# Side-chain swaps in a nanobody against a DUF493 protein

The target is a DUF493 domain-containing protein from Cytophagales, possibly just one domain of it.

Target sequence: MAERENRYASFREKLEIEYTWPSAYTFKFIVPQGNEEKVRELFPESEVLEKKSSKGNYTSLTARVMAESSDAIIEVYVRAQHIEGLIAL

Starting nanobody: QVQLQESGGGLVQSGGSLRLSCAASRNIDSLNTLGWYRQAPGNQRELVASIGLRDIPYYVDSVKGRFTISRDIAENTVYLQMNSLNPEDTAVYYCKGLLYRRGEYYEYWGKGTQVTVSS

In silico complex, binder last:
């Protein structure tokens, strides 16, 4: 538990420097075909813009959210970590 | 094309430690996500640890506090430090890399390294 908090410290500090909360934050994820719904579930109250690759083998998903804190952003990345094949841009 | 090569596996006593290395044939900082998977006989390959989402490491519950993933961009290498090993950790360990570049999505696997933990 404390170990997890230490791993986020650098990213949290970067977010606190760049943003004053609440603030808009944009997530962009790339996933293989079939995992789009798992990404949409991260953003139940936000529009998720999807662009499929020309061959259809992956999808780019973009969500712009009004984030209340650095922790809210970090929580999305933590929840996203189990999604197979996911890349965060 | 990226080639991944694991090393550092072997036979170790329960309670022991091993450090796995995964060397990449190309600059590792071009890979968006790096991870370790394992497969025991008769089981499906399972995620063990990954790093890449804002450099935040992820661990499955069974290895939390015992395993540490890290990467060294200058050496083009990702590591898995495995402490407090037990026989249930016995498996072939695979390195995996993900790359999104120029609108293309790529997945790379190593050949695996055997880890055997004796009781």
């Amino acid at each position: 538990m404390a170990e997890r908090e230490n791993r986020y410290a650098s990213f949290r500090e970067k977010l606190e420097i760049e943003y004053t909360w609440p603030s808009a934050y944009t997530f962009k994820f790339i996933v293989p075909q079939g995992n789009e719904e798992k990404v949409r579930e991260l953003f139940p109250e936000s529009e998720v813009l999807e662009k499929k690759s020309s061959k259809g083998n992956y999808t780019s998903l973009t969500a712009r959210v009004m984030a209340e804190s650095s922790d809210a952003i970090i929580e999305v990345y933590v929840r996203a970590q189990h999604i197979e094949g996911l890349i965060a841009l | 094309q990226v080639q991944l090569q694991e090393s550092g596996g072997g036979l170790v006593q329960s309670g022991g430690s091993l450090r796995l290395s995964c060397a990449a044939s190309r600059n590792i900082d071009s890979l968006n996500t790096l991870g370790w998977y394992r497969q025991a006989p008769g089981n499906q390959r399972e995620l063990v640890a990954s790093i890449g989402l804002r450099d935040i490491p992820y661990y499955v519950d069974s290895v939390k506090g015992r395993f540490t993933i890290s990467r060294d961009i200058a050496e083009n290498t990702v590591y898995l430090q495995m402490n407090s090993l037990n026989p249930e950790d016995t498996a072939v360990y695979y390195c995996k890399g993900l790359l999104y570049r120029r609108g293309e999505y790529y997945e790379y696997w190593g050949k695996g390294t055997q880890v055997t933990v004796s009781s």

The target site spans helices (R7, Y8, F11, Y77, V78, Q81, H82), strands (Y25, I30, P32, Y58) and the C-terminal loop, E84 to L89. Numbering runs sequentially along each chain, without an antibody scheme.

Nothing here is measured in a lab: structures and outcomes alike are computed. Each candidate carries swaps in the binder and is compared with the working design, the best so far.

## Y58L and Y100W

Q: Do these swaps push predicted affinity up or down?

A: Neither, it seems, so neither is kept. In CDR2, L58 retains tyrosine's contact with target Q81 and adds Y77 and A88. In CDR3, the bulkier W100 keeps target I30 and Y58 but trades I87 and L89 for K52, S53 and S60. The pose shifts, and gains may cancel losses.

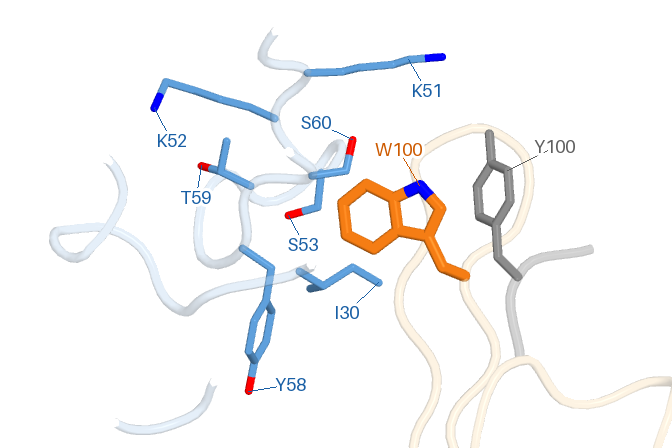
Y100W near target I30, K52, Y58 and S60, with the old binder overlaid on the new pose (old side chain gray, new orange, target blue). Throughout, dashed lines are the polar contacts of just the one model drawn; the text goes by what most predictions agree on, which may be fewer bonds.

## Y58S

Q: How is this candidate predicted to bind compared with the working design?

A: More weakly. Binder Y58 rests against target Q81, whereas the small serine only grazes Q81, L86 and A88. The pose shifts and binder Y37 loses its hydrogen bond to target E84, suggesting that the ring helps seat the binder.

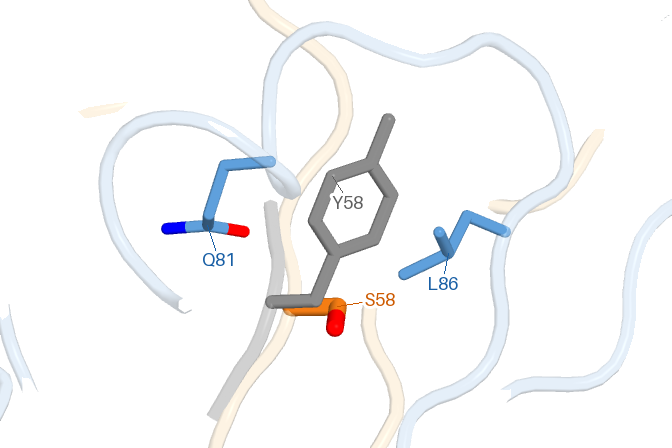
Y58S near target Q81 and L86, with the old binder overlaid on the new pose.

## Y58S and K96R

Q: How would you describe their impact on predicted binding?

A: Negligible, most likely, and neither is kept. Here S58 maintains contact with target Q81, and R96 in CDR3 preserves lysine's salt bridge to target E84. Arginine seems to offset the serine's cost, though the contacts do not show how.

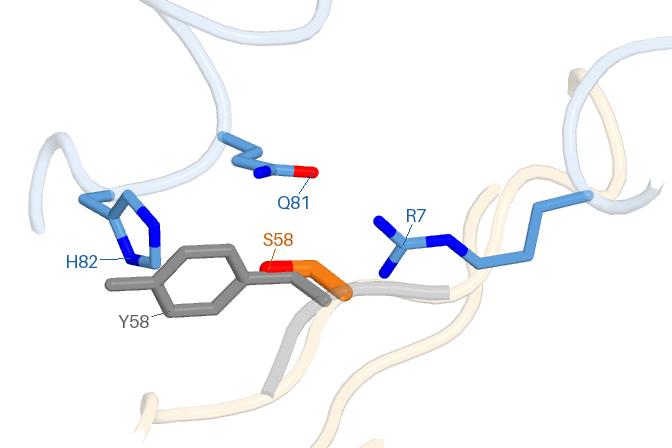
Y58S near target R7, Q81 and H82.

## D29S

Q: Is this a predicted upgrade?

A: No, more of a sidegrade, and it is not kept. Neither residue at this CDR1 position steadily touches the target. Binder I56 loses a backbone hydrogen bond to target Q81, and P57 leaves target R7, at no evident cost.

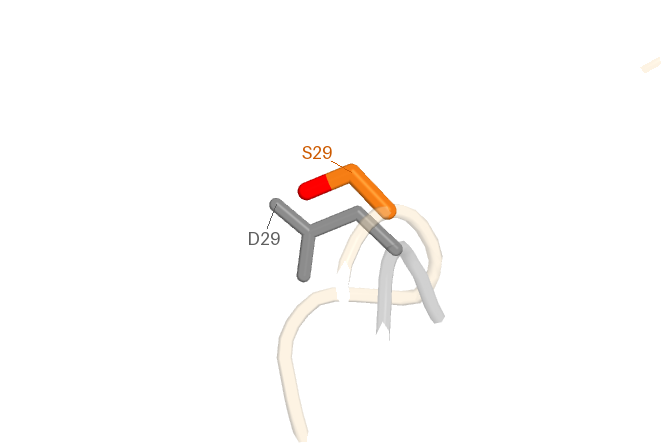
D29S, with no target residue close enough to draw.

## N32Y

Q: Would you expect affinity to go up or down?

A: Down. N32 in CDR1 lies against target I87, while the larger tyrosine reaches I30 and L89 instead. The pose shifts, breaking the binder's hydrogen bonds from Y37 to target E84 and from I56 to target Q81. The ring may be too bulky for the original seating.

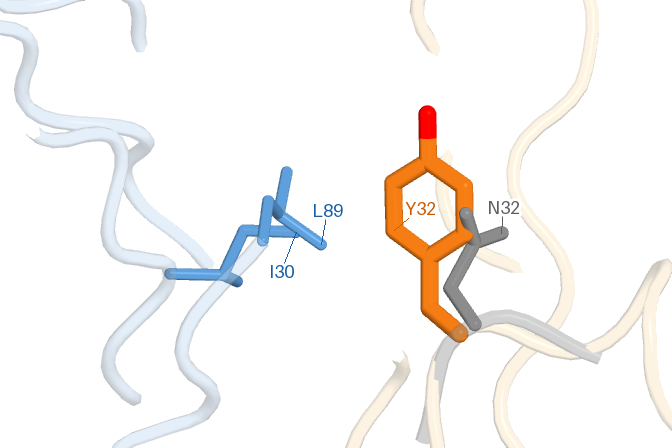
N32Y near target I30 and L89, with the old binder overlaid on the new pose.

## P57Q

Q: How does this candidate's modelled binding compare?

A: It is tighter, making this the working design. The CDR2 residue still touches target R7, but its backbone hydrogen bond moves from Q81 to Y8. Binder S50 now bonds to target Q81, and L53 and I56 meet target Y77, although R54 loses two hydrogen bonds. Removing proline's backbone constraint may let the loop settle better.

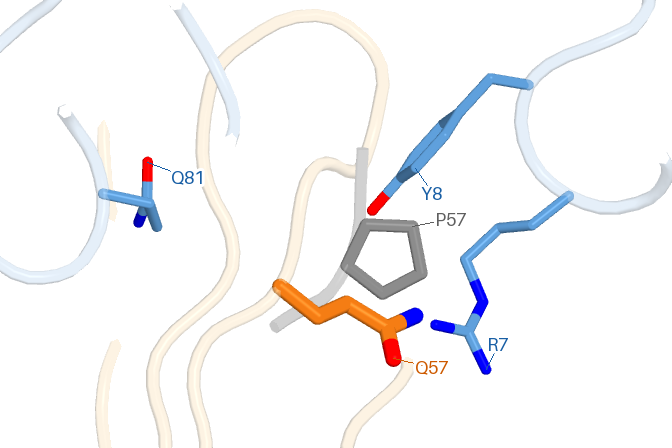
P57Q near target R7, Y8 and Q81.

## I56N and L99Q

Q: What impact do these swaps have on predicted binding?

A: Positive, most likely, and both carry forward. I56 in CDR2 sits among target Y8, Y77, V78 and Q81. Asparagine touches only Y77 and Q81, but its polar amide suits them: it hydrogen-bonds to Q81 and the Y77 backbone. CDR3 position 99 just brushes target I87 either way. The credit cannot be divided between the swaps.

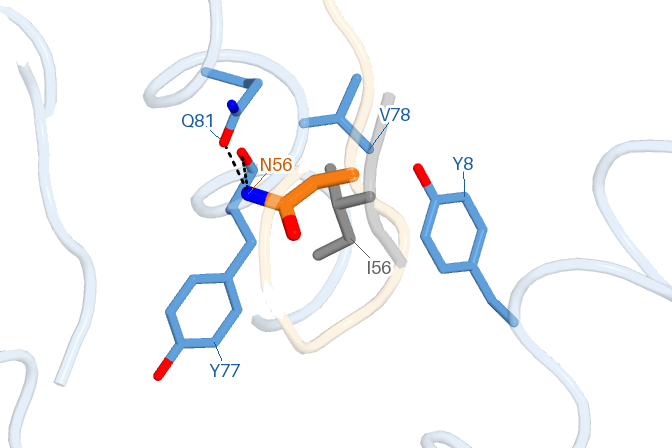
I56N near target Y8, Y77, V78 and Q81.

## N56D, Y58I and Y100R

Q: Is this trio an upgrade in predicted binding?

A: No, a large downgrade, with no reliable pose. Aspartate lacks the hydrogen-bond donor N56 offers target Y77, isoleucine removes the ring against target Q81 and H82, and arginine brings charge where Y100 meets the hydrophobic target I30, I87 and L89. Any of these could be responsible.

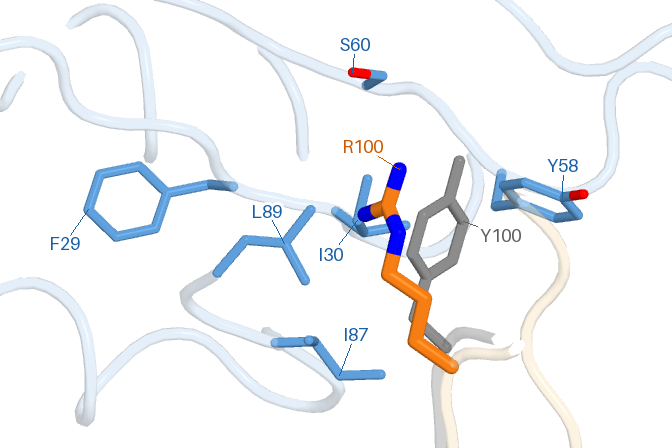
Y100R overlaid on the earlier pose, near target I30, Y58, I87 and L89.

## R54Y

Q: Which way does predicted affinity move?

A: Far down. R54 in CDR2 lies along target F11 and Y77 and hydrogen-bonds to the backbone of A88 and L89. Tyrosine keeps only F11. In this setting, the ring apparently gains nothing to replace the lost contacts.

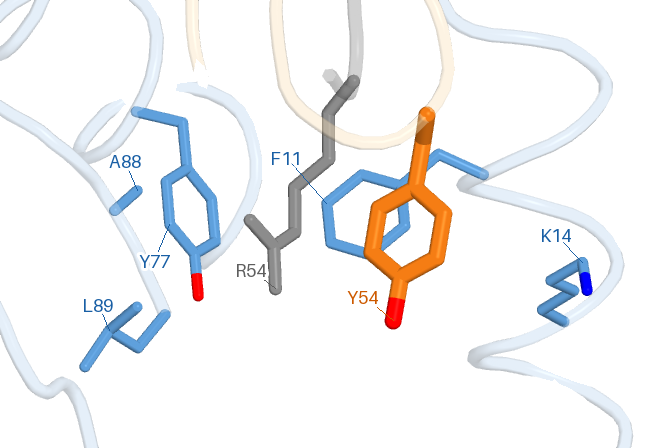
R54Y near target F11, Y77, A88 and L89.

## R54Y and Q57T

Q: How is this pair expected to bind relative to the working design?

A: Much more weakly. Y54 again holds only target F11, and T57 exchanges contact with target R7 for a backbone hydrogen bond to Q81. The pose shifts, and binder N56 loses its bond to the target Y77 backbone. Threonine does not rescue R54Y.

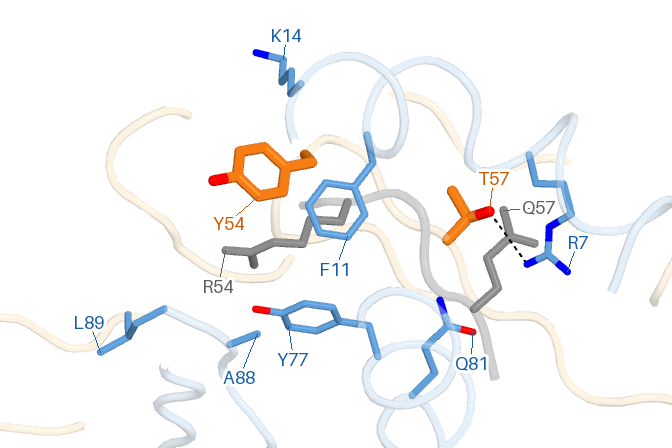
R54Y and Q57T near target R7, F11, Y77 and Q81.

## Q57P and Y100L

Q: How would you rate their effect on modelled binding?

A: Strongly negative, most likely. Proline still touches target R7, but the hydrogen bonds from binder S50 to target Q81 and from N56 to the Y77 backbone disappear. L100 keeps target I30 and L89, gains Y58 and loses I87. Either a stiffer loop or the missing ring could contribute.

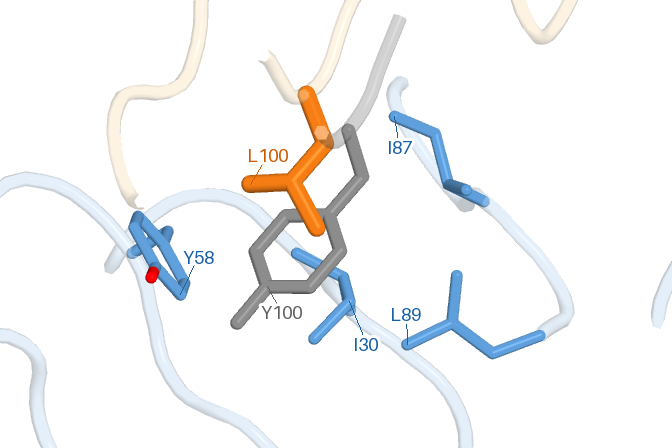
Y100L near target I30, Y58, I87 and L89.

## D29S with Q57, N56 and Q99 in place

Q: Is D29S a predicted upgrade in this background?

A: No, a sidegrade again, and D29 stays. Neither side chain makes lasting contact with the target, which probably explains the indifference.

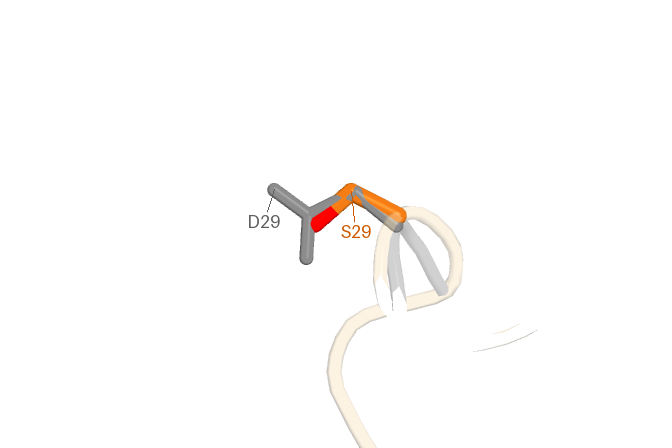
D29S, with no target residue within drawing range.

## Y58N

Q: Does this swap raise or lower expected affinity?

A: It lowers it sharply, and no dependable pose emerges. Binder Y58 covers target Q81 and H82, and a short polar side chain probably cannot supply that surface. This fits the loss seen with serine alone.

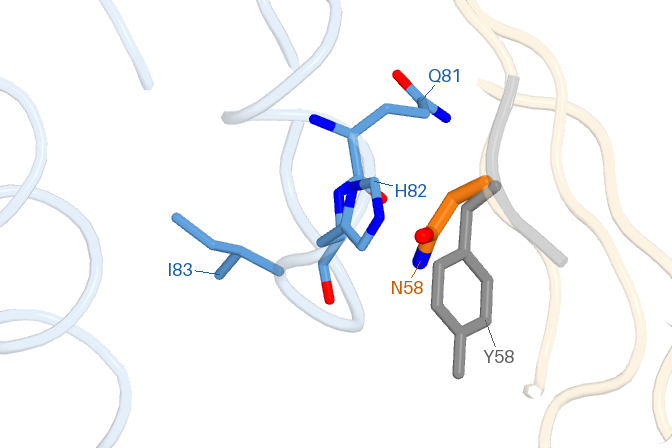
Y58N overlaid on the earlier pose, near target Q81, H82 and I83.

## Q57T

Q: How does this candidate compare in predicted binding?

A: It is far weaker, and its placement is uncertain. Q57 rests against target R7. Threonine is shorter and branches beside the backbone, so it may suit the loop poorly, but one lost contact hardly explains so large a drop.

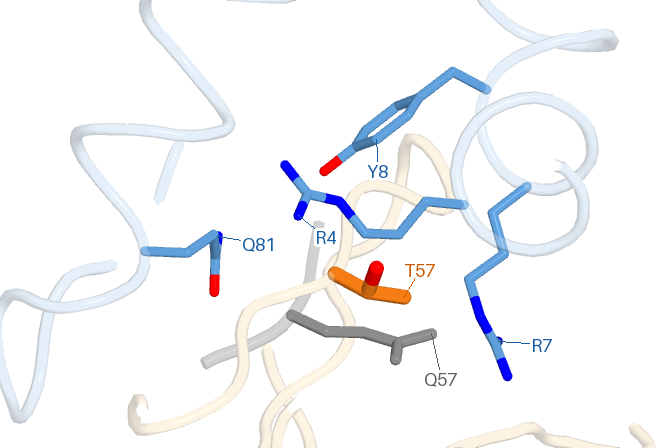
Q57T near target R4, R7, Y8 and Q81.

## I51V and Y100L

Q: What is their predicted impact on binding?

A: Very negative, most likely. CDR2 position 51 only skims target Q81 before and after. L100 again trades target I87 for Y58, and a new salt bridge from binder E104 to target K55 does not compensate. Y100L is a suspect in two large losses, but is never tested alone.

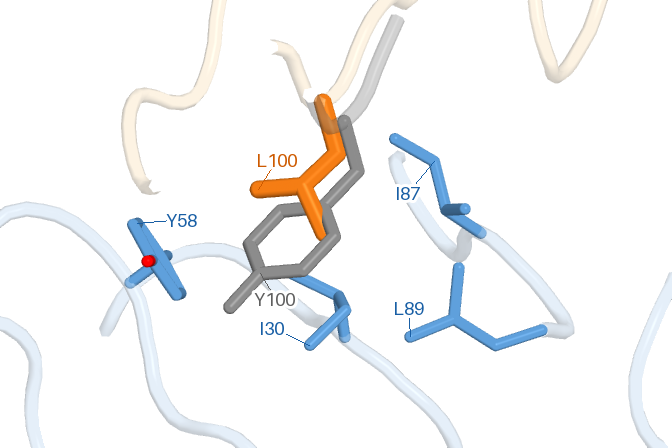
Y100L beside target I30, Y58, I87 and L89.

## G103S and Y105N

Q: Are these swaps an expected upgrade?

A: No, a steep downgrade, without a credible pose. In CDR3, the G103 backbone hydrogen-bonds to target Y58, while Y105 spans target I30, P32, Y58 and I87 and bonds to the G85 backbone. Serine may restrict the loop, and asparagine offers little hydrophobic surface. Their effects cannot be separated.

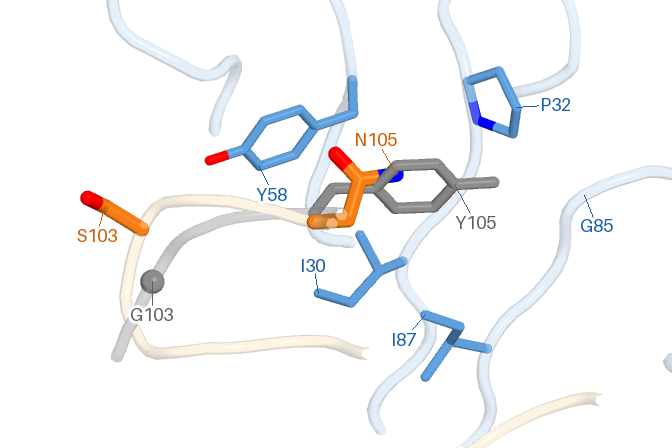
Y105N and G103S overlaid on the earlier pose, near target I30, P32, Y58, G85 and I87.

## L34V, R54Y and N56I

Q: Do these swaps send predicted affinity up or down?

A: Up, and all are kept. Position 34 in CDR1 has no steady target contact either way. Y54 gives up arginine's hydrogen bonds but now touches both target F11 and Y77. I56 trades asparagine's bonds for contact with target Y8, Y77, V78 and Q81, and binder L53 gains target Y77, A88 and L89. Since R54Y alone is costly, its neighbours evidently matter. It may need a hydrophobic cluster around it, though L34V could also contribute.

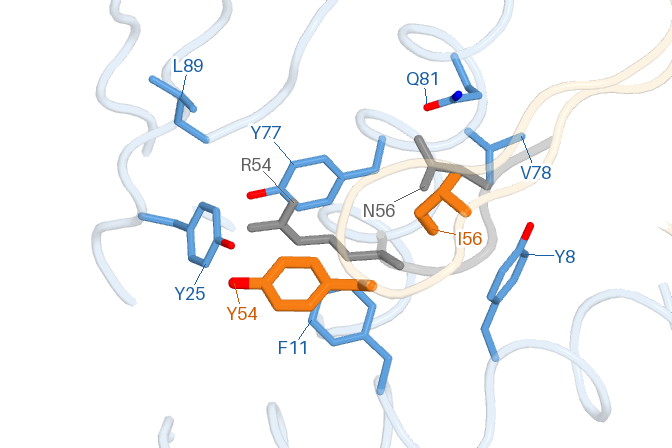
N56I and R54Y near target Y8, F11, Y77, V78 and Q81.

## The resulting design

That last candidate is the overall best, with a confidently modelled interface and far better predicted binding than the start. It carries L34V, R54Y, P57Q and L99Q, with position 56 back at isoleucine.

Final sequence: QVQLQESGGGLVQSGGSLRLSCAASRNIDSLNTVGWYRQAPGNQRELVASIGLYDIQYYVDSVKGRFTISRDIAENTVYLQMNSLNPEDTAVYYCKGLQYRRGEYYEYWGKGTQVTVSS

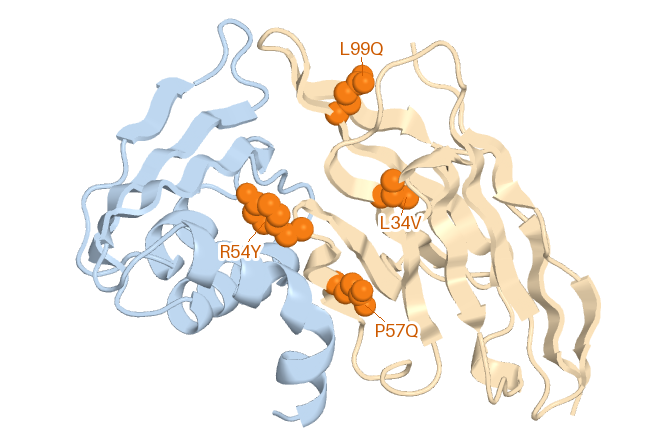
The final complex, with the target pale blue, the binder pale orange and side chains that differ from the start as orange spheres.

## What this target wants

On the target's helices, the predictions favor a hydrophobic CDR2 cluster of L53, Y54 and I56 around target Y77, reaching F11 and Y8. A polar pairing of R54 and N56 also fares well, but Y54 with N56 fares poorly. They favor glutamine at binder 57, beside target R7, and a large side chain at binder 58, over target Q81 and H82.

On the strands and C-terminal loop, they favor keeping binder Y100 and Y105 against target I30, Y58 and I87, with G103 between them, although that evidence comes from combined swaps. Binder N32 and L98 also touch target I87, while Y37 and S50 hydrogen-bond to target E84 and Q81.

The predictions argue against tyrosine at binder 32, threonine or proline at 57, a lone change to a small polar residue at 58, and candidates that lose the CDR3 rings at 100 or 105.